The target is a multi-sensor hybrid histidine kinase from Coprobacillus cateniformis.

Target sequence: MNLRECYMKLDGNYDEVVQRLQNEYIVEKFMFKFLKDKSFNFLKISIQNENYKDAHRYVHTIKGICQNLSFSKLYESSYQMTNEFKNNNYKKALDLMPQLSKDYYQIIDAINEYQMFKEK

Starting nanobody (numbered sequentially, not by an antibody scheme): QVQLQESGGGLVQPGGSLRLSCAASGFKLWIYNMSWVRQAPGEGREWVSDILAFDRPTFYADSVKGRFTIARDNVKNTLYLLMDSLKSDDTAVYYCARSRAGGTPGTIEGLSHWGQGTQVTVSS

Backbone model:
């Protein structure tokens, strides 16, 4: 599996990210760094603690990362959740979390599979 | 106020099936990791199964894997345990429990809220 195929599996925009970051090595480096990012875990914990100010901050961070890495599907779900928090629509924001979680793990699974093939 | 109410227990013959339900009130089930735990007569509590918050992965104790299925209905705010191929060793009180924030799956120590339990008896 190559980097373009990885981006197809995670529903990302390969051409956009390679153009933005200039080469595949840089894209790959930041993609692997995303595996270590804790914003999604902190988003979950913030919601469980009913700390919606923090939840808003962490999902906004996820949105920014997704914009930079062209993770289009997670960008859209995190964008929607960010807007609902901004408008104080906490119930609607929480209702988006199952889709956001699905989009997040789609990316994590694709990156992990790519990493396995790369390390052969 | 967080409340969990189990139902669906009863007497069943070996090889039979039961569906346990856990009605939740005061919170949305899918926000927290949820567990089934059982306690046989004279024994300690045994973790049975988890369904994780938001992303829906499920986990099972080896003793029930392939026979039991945990499920969640977000509309009814109800957790289920579908039990097939029941054995006498499955006789226990079954509890539904909610994890605390940041709790570890597959353990009992992180469970903060418990139901009253429902009796399952598998008798030949």
């Amino acid at each position: 599996m190559n980097l373009r195929e990885c981006y197809m599996k995670l529903d990302g925009n390969y051409d956009e990210v390679v153009q933005r970051l200039q080469n595949e090595y840089i894209v790959e480096k930041f993609m692997f760094k995303f595996l270590k990012d804790k914003s999604f875990n902190f988003l979950k914990i913030s919601i469980q603690n009913e700390n919606y100010k923090d939840a808003h901050r962490y999902v906004h961070t996820i949105k920014g990362i997704c914009q930079n890495l062209s993770f289009s599907k997670l960008y859209e779900s995190s964008y929607q959740m960010t807007n609902e928090f901004k408008n104080n629509n906490y119930k609607k924001a929480l209702d988006l979390m199952p889709q956001l979680s699905k989009d997040y793990y789609q990316i994590i699974d694709a990156i992990n599979e790519y990493q396995m093939f790369k390390e052969k | 106020q967080v409340q969990l109410q189990e139902s669906g227990g009863g007497l069943v013959q070996p090889g039979g099936s039961l569906r346990l339900s856990c009605a939740a009130s005061g919170f949305k089930l899918w926000i927290y990791n949820m567990s089934w735990v059982r306690q046989a007569p004279g024994e300690g509590r045994e973790w049975v199964s988890d369904i994780l918050a938001f992303d829906r992965p499920t986990f099972y104790a080896d003793s029930v894997k392939g026979r039991f299925t945990i499920a969640r209905d977000n509309v009814k705010n109800t957790l289920y345990l579908l039990m097939d191929s029941l054995k006498s060793d499955d006789t226990a009180v079954y509890y539904c429990a909610r994890s605390r924030a940041g709790g570890t799956p597959g353990t009992i120590e992180g469970l903060s809220h418990w139901g009253q339990g429902t009796q399952v008896t598998v008798s030949s």

All structures and outcomes here are computed predictions, and no binding has been measured.

Is the nanobody variant p.Asn33Asp/p.Ser99Arg/p.Ala101Pro predicted to be an improvement on the starting design?

Prediction: Yes, an improvement. In CDR1, Asn33 has no lasting contact, whereas Asp33 forms a salt bridge with target Lys44. In CDR3, Ala101 only grazes target Gln48 and Asn49, while the proline ring packs against both and Ile45. Binder position 99 has no steady partner before or after. Charge pairing and closer packing may both help, though this candidate cannot separate them. It becomes the running best.

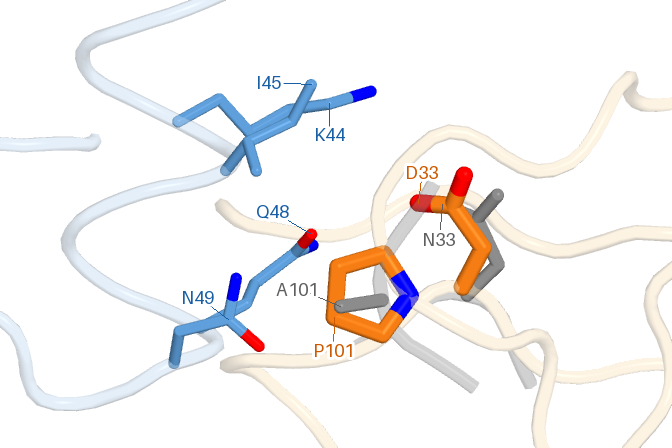
Mutations p.Ala101Pro/p.Asn33Asp, with old side chains gray, new ones orange, and target Lys44, Ile45, Gln48 and Asn49 blue. Throughout, dashed lines are the polar contacts of just the one model drawn; the text goes by what most predictions agree on, which may be fewer bonds.

Is the p.Asp55Ser variant worse at binding than the running best?

Prediction: No, it is expected to bind better. In the running best, CDR2 Asp55 merely brushes target Pro98. Ser55 rests against target Tyr105, and binder Phe54 gains a backbone hydrogen bond to target Ser101. A small, neutral side chain may let the loop settle against this helix. The mutation is carried forward.

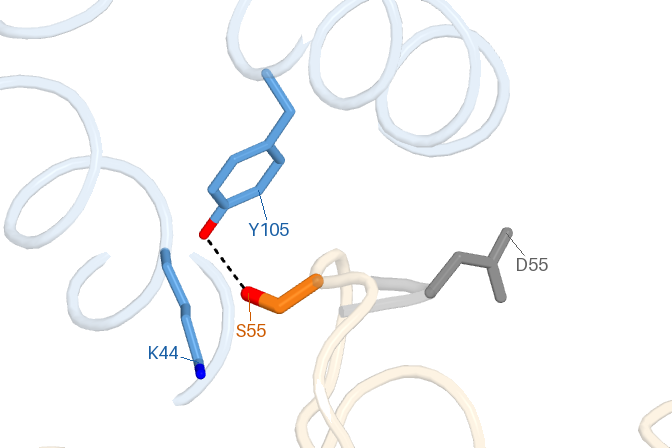
Mutation p.Asp55Ser with target Lys44 and Tyr105, the old binder overlaid on the new pose.

Would p.Leu52Gln/p.Ser55Gly/p.Thr104Pro be considered an affinity-maturing change?

Prediction: No, predicted affinity stays about flat. In CDR2, Gln52 hydrogen-bonds to target Lys44, which Leu52 only skims, but Gly55 gives up serine's contact with target Tyr105. CDR3 position 104 has no steady contact either way. Binder Trp30 and Ala53 gain packing on target Pro98 and Lys44 respectively, while binder Phe54 loses target Ile47. Gains and losses may cancel, and the running best is unchanged.

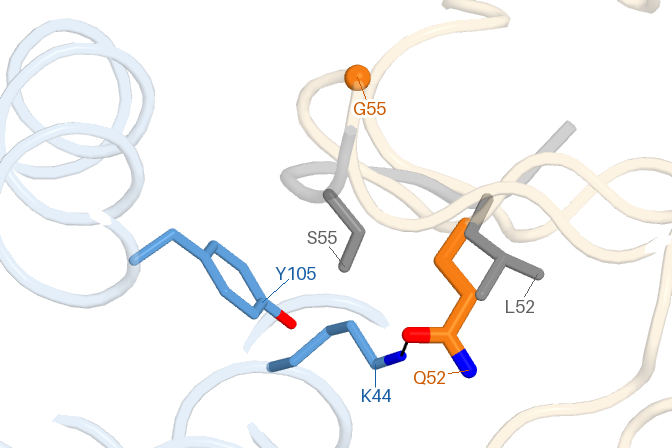
Mutations p.Leu52Gln/p.Ser55Gly with target Lys44 and Tyr105.

Does the p.Leu52Ile variant outperform the running best at binding?

Prediction: No, it underperforms in the model. Both isomers make only glancing contact from CDR2 with target Lys44, and binder Trp30 adds packing against target Pro98. These contacts do not explain the decline. Leu52 stays.

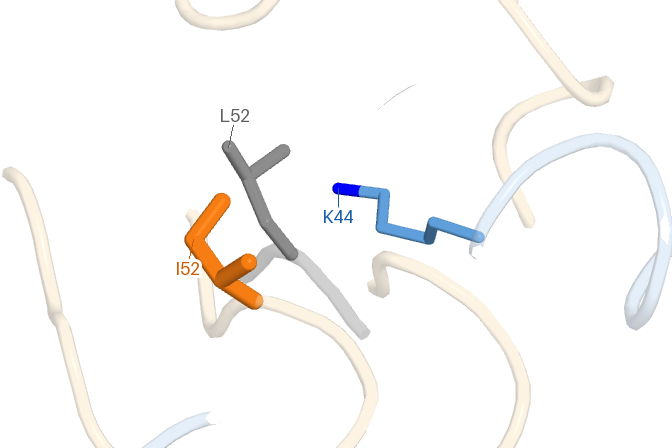
Mutation p.Leu52Ile with target Lys44.

True or false: p.Ala53Leu would boost the binder's affinity for the target.

Prediction: False; computed affinity falls sharply. CDR2 Ala53 lightly touches target Lys44 and Gln48. Leucine packs against Lys44, but its binder neighbour Phe54 trades target Lys44 and Ile47 for Pro98 and Ser101, and loses its backbone hydrogen bond. The added bulk seems to displace the aromatic ring, so Ala53 is kept.

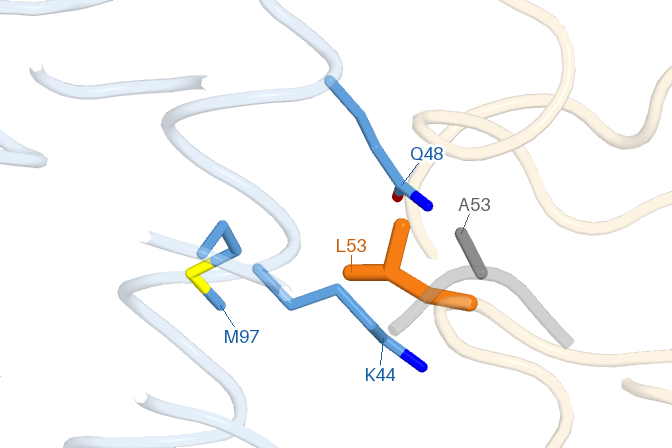
Mutation p.Ala53Leu with target Lys44, Gln48 and Met97.

Could p.Gly102Leu weaken the interaction with the target?

Prediction: Yes, it is expected to weaken it greatly. CDR3 Gly102 grazes target Ile45 and Gln48, while the leucine variant cannot be placed reliably, leaving its contacts unknown. The loop may need glycine's small size or backbone freedom here. Gly102 remains.

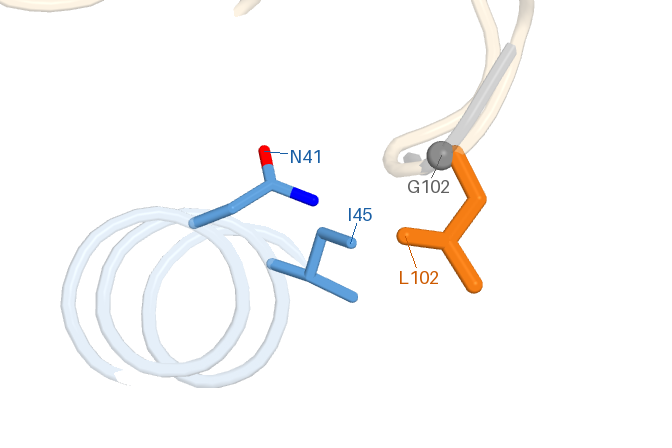
Mutation p.Gly102Leu overlaid on the earlier design's pose, with target Asn41 and Ile45.

Is the p.Leu52Gln/p.Pro101Ser/p.Gly102Ala candidate predicted to improve on the running best?

Prediction: No, a large step backward. Binder position 52 exchanges a faint touch on target Lys44 for a hydrogen bond to Tyr105. In CDR3, Ser101 hydrogen-bonds to target Gln48 in place of proline's packing on Gln48 and Asn49, and Ala102 brushes only target Ile45. Binder Trp30 moves from target Leu94 to Pro98, and binder Pro57 meets target Tyr105. The new hydrogen bonds apparently cannot offset the disturbed packing, and the candidate is dropped.

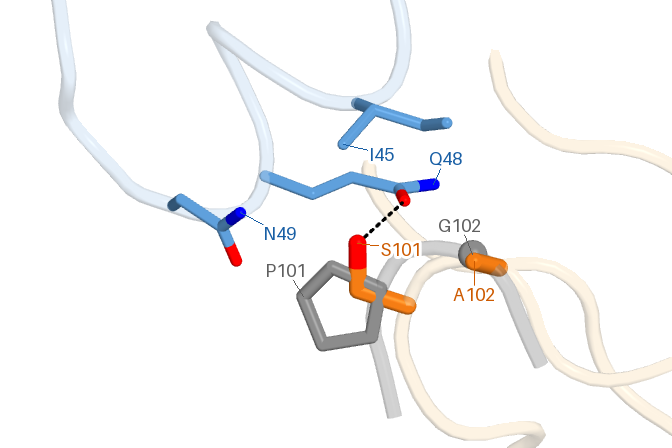
Mutations p.Pro101Ser/p.Gly102Ala with target Ile45, Gln48 and Asn49.

Is the p.Pro101Thr variant worse at binding than the running best?

Prediction: Yes, it is modelled as much worse. CDR3 Pro101 lies against target Gln48 and Asn49, but no dependable pose emerges with threonine. Proline's ring restricts the backbone, so it may shape the loop as well as supply packing. It is retained.

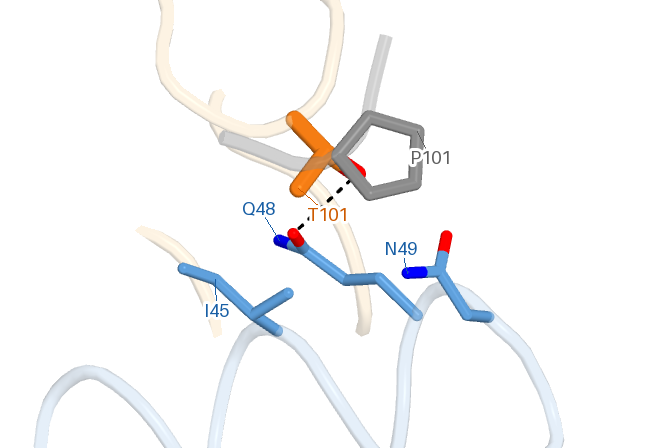
Mutation p.Pro101Thr with target Ile45, Gln48 and Asn49.

Would p.Phe54Tyr/p.Arg56Gly/p.Gly102Tyr count as an affinity-maturing change?

Prediction: No, it severely erodes predicted affinity. In CDR2, Tyr54 keeps phenylalanine's contacts except target Ile47. Gly56 only skims target Ser101 and Tyr105, forfeiting arginine's packing on Tyr105 and its salt bridge with target Asp109. In CDR3, Tyr102 presses on target Phe42 and Ile45, replacing glycine's light contacts.

The pose shifts: binder Pro57 and Pro101 gain packing, but binder Trp30 loses target Leu94, Ser55 loses target Tyr105, and Tyr32 loses its hydrogen bond to the target's Gln48 backbone. No single mutation can be blamed, and none is kept.

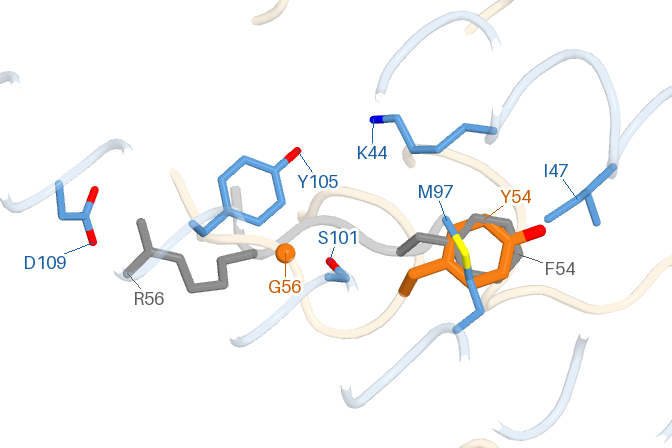
Mutations p.Phe54Tyr/p.Arg56Gly with target Lys44, Ile47, Met97, Ser101, Tyr105 and Asp109.

Does the p.Pro101Ala variant outperform the running best at binding?

Prediction: No, it is expected to underperform. Proline's packing on target Gln48 and Asn49 dwindles to faint contact with these and Ile45. Binder Trp30 slides from target Leu94 to Pro98, and binder Ser55 leaves target Tyr105. This reversal isolates one of the first candidate's mutations and suggests that the CDR3 proline contributes in its own right. Pro101 stays.

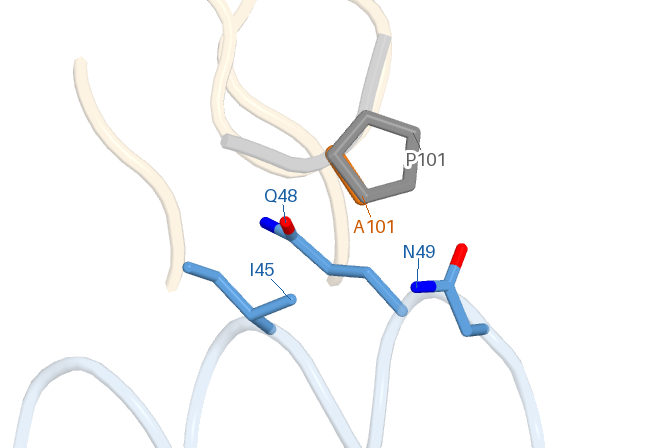
Mutation p.Pro101Ala with target Ile45, Gln48 and Asn49.

True or false: p.Leu52Gln/p.Ala53Leu/p.Arg56Thr would boost the binder's affinity.

Prediction: False; modelled affinity drops steeply. This CDR2 variant has no trustworthy pose. It alters two residues bordering target Lys44 and removes the arginine that pairs with target Asp109. Binder Leu53 is damaging alone and may account for much of the loss. The running best stands.

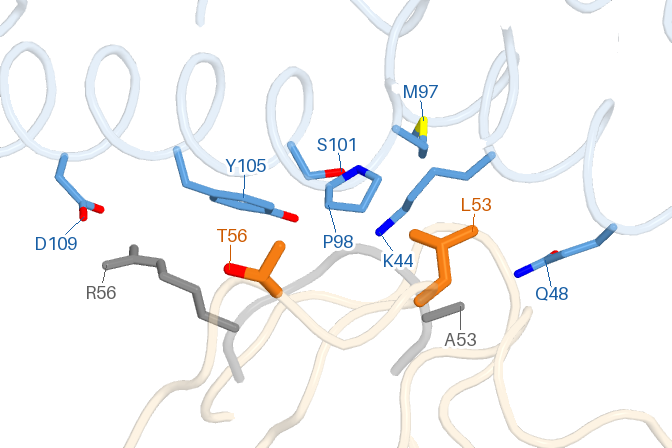
Mutations p.Ala53Leu/p.Arg56Thr with target Lys44, Gln48, Tyr105 and Asp109.

Could p.Ile31Met/p.Phe54Gln/p.Arg56Trp weaken the interaction with the target?

Prediction: Yes, a large weakening is predicted. In the running best, CDR1 Ile31 holds target Gln48 through packing and a backbone hydrogen bond, while CDR2 Phe54 lies against target Lys44, Ile47 and Met97. The variant's placement is uncertain, but polar glutamine probably suits that largely nonpolar patch poorly, and tryptophan cannot replace arginine's charge. The separate effects are unresolved, and all three mutations are discarded.

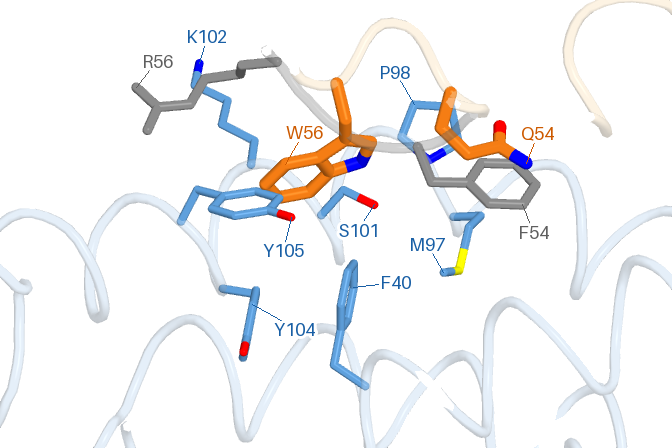
Mutations p.Phe54Gln/p.Arg56Trp overlaid on the earlier design's pose, with target Phe40, Met97, Ser101 and Tyr105.

Is the p.Asp33Glu variant predicted to be an improvement on the running best?

Prediction: No, a major step backward. CDR1 Asp33 forms a salt bridge with target Lys44, whereas Glu33 merely brushes target Gln48. Binder Phe54 also loses its backbone hydrogen bond to target Ser101. Since the charge is unchanged, the extra methylene probably misplaces the carboxylate. Asp33 is kept.

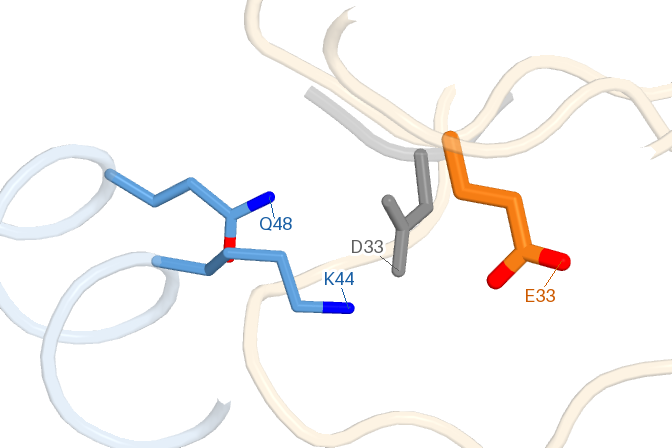
Mutation p.Asp33Glu with target Lys44 and Gln48.

Is the p.Tyr32Trp/p.Pro101Glu/p.Gly102Arg candidate worse at binding than the running best?

Prediction: Yes, far worse in the model. The original residues, from CDR1 and CDR3, all meet target Gln48, with binder Tyr32 hydrogen-bonding to its backbone. Larger or charged replacements may disrupt this cluster, though without a reliable pose the cause remains open. None is carried forward.

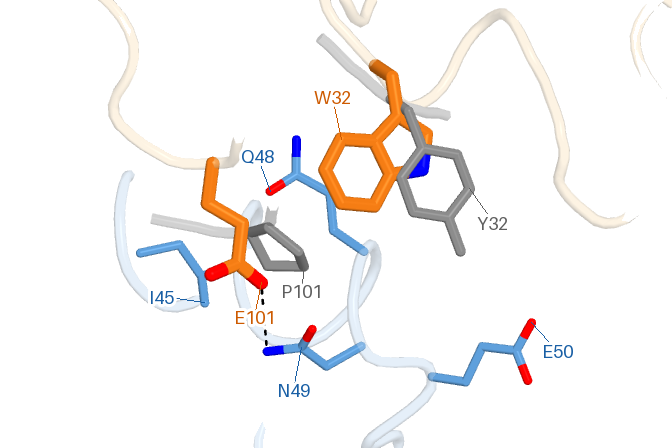
Mutations p.Pro101Glu/p.Tyr32Trp with target Ile45, Gln48, Asn49 and Glu50.

Would p.Ala53Asp/p.Ser55Ala/p.Arg56Tyr be considered an affinity-maturing change?

Prediction: No, it greatly erodes computed affinity. In the running best, CDR2 Ala53 borders target Lys44 and Gln48, while Ser55 and Arg56 rest on target Tyr105. The variant yields no credible pose. Crowding at position 53 and loss of the salt bridge to target Asp109 are plausible causes, but neither is isolated. The candidate is set aside.

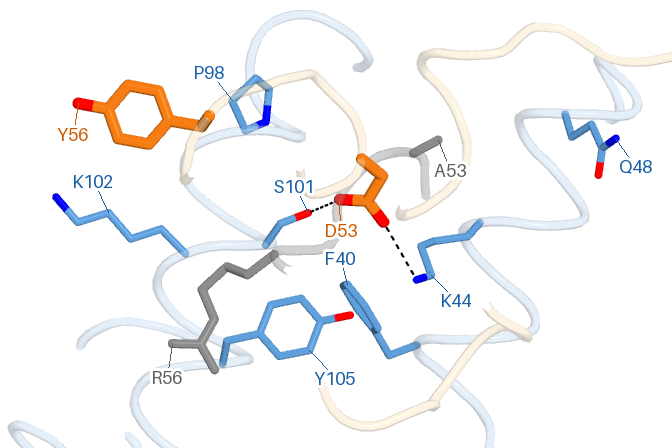
Mutations p.Ala53Asp/p.Arg56Tyr with target Lys44, Gln48, Ser101 and Tyr105.

The overall best is the second candidate, carrying p.Asn33Asp/p.Asp55Ser/p.Ser99Arg/p.Ala101Pro. It is predicted to bind far better than the starting design, with moderate confidence in its modelled interface.

Final sequence: QVQLQESGGGLVQPGGSLRLSCAASGFKLWIYDMSWVRQAPGEGREWVSDILAFSRPTFYADSVKGRFTIARDNVKNTLYLLMDSLKSDDTAVYYCARRRPGGTPGTIEGLSHWGQGTQVTVSS

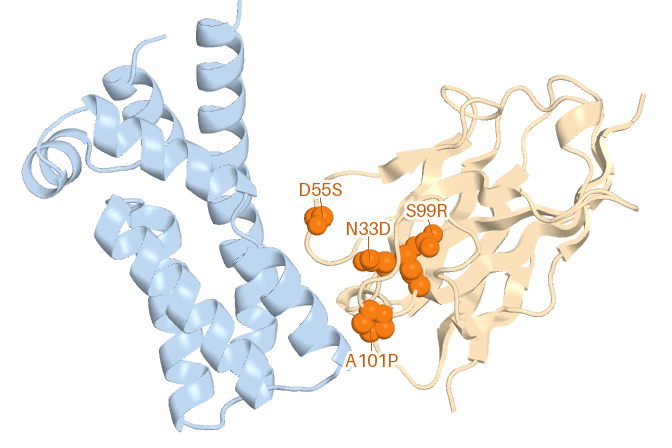
The final complex, with the target pale blue, the binder pale orange, and side chains that differ from the start as orange spheres.

The predictions favor a binder that surrounds target Gln48 with Ile31, Tyr32 and a rigid Pro101, and offers target Lys44 a short acidic side chain, Asp33. Binder Trp30 covers target Leu94. In CDR2, they favor aromatic Phe54 against target Lys44, Ile47 and Met97, small neutral Ser55 against target Tyr105, and positive Arg56 reaching target Asp109. Support for binder positions 30, 31, 32, 54 and 56 is less direct, since none is mutated alone, and the contribution of Arg99 is unknown.

In the binder, the predictions disfavor added bulk at Ala53 or Gly102, replacement of Pro101, and even the conservative-looking p.Asp33Glu and p.Leu52Ile. They also caution against gaining a new contact at the expense of established packing.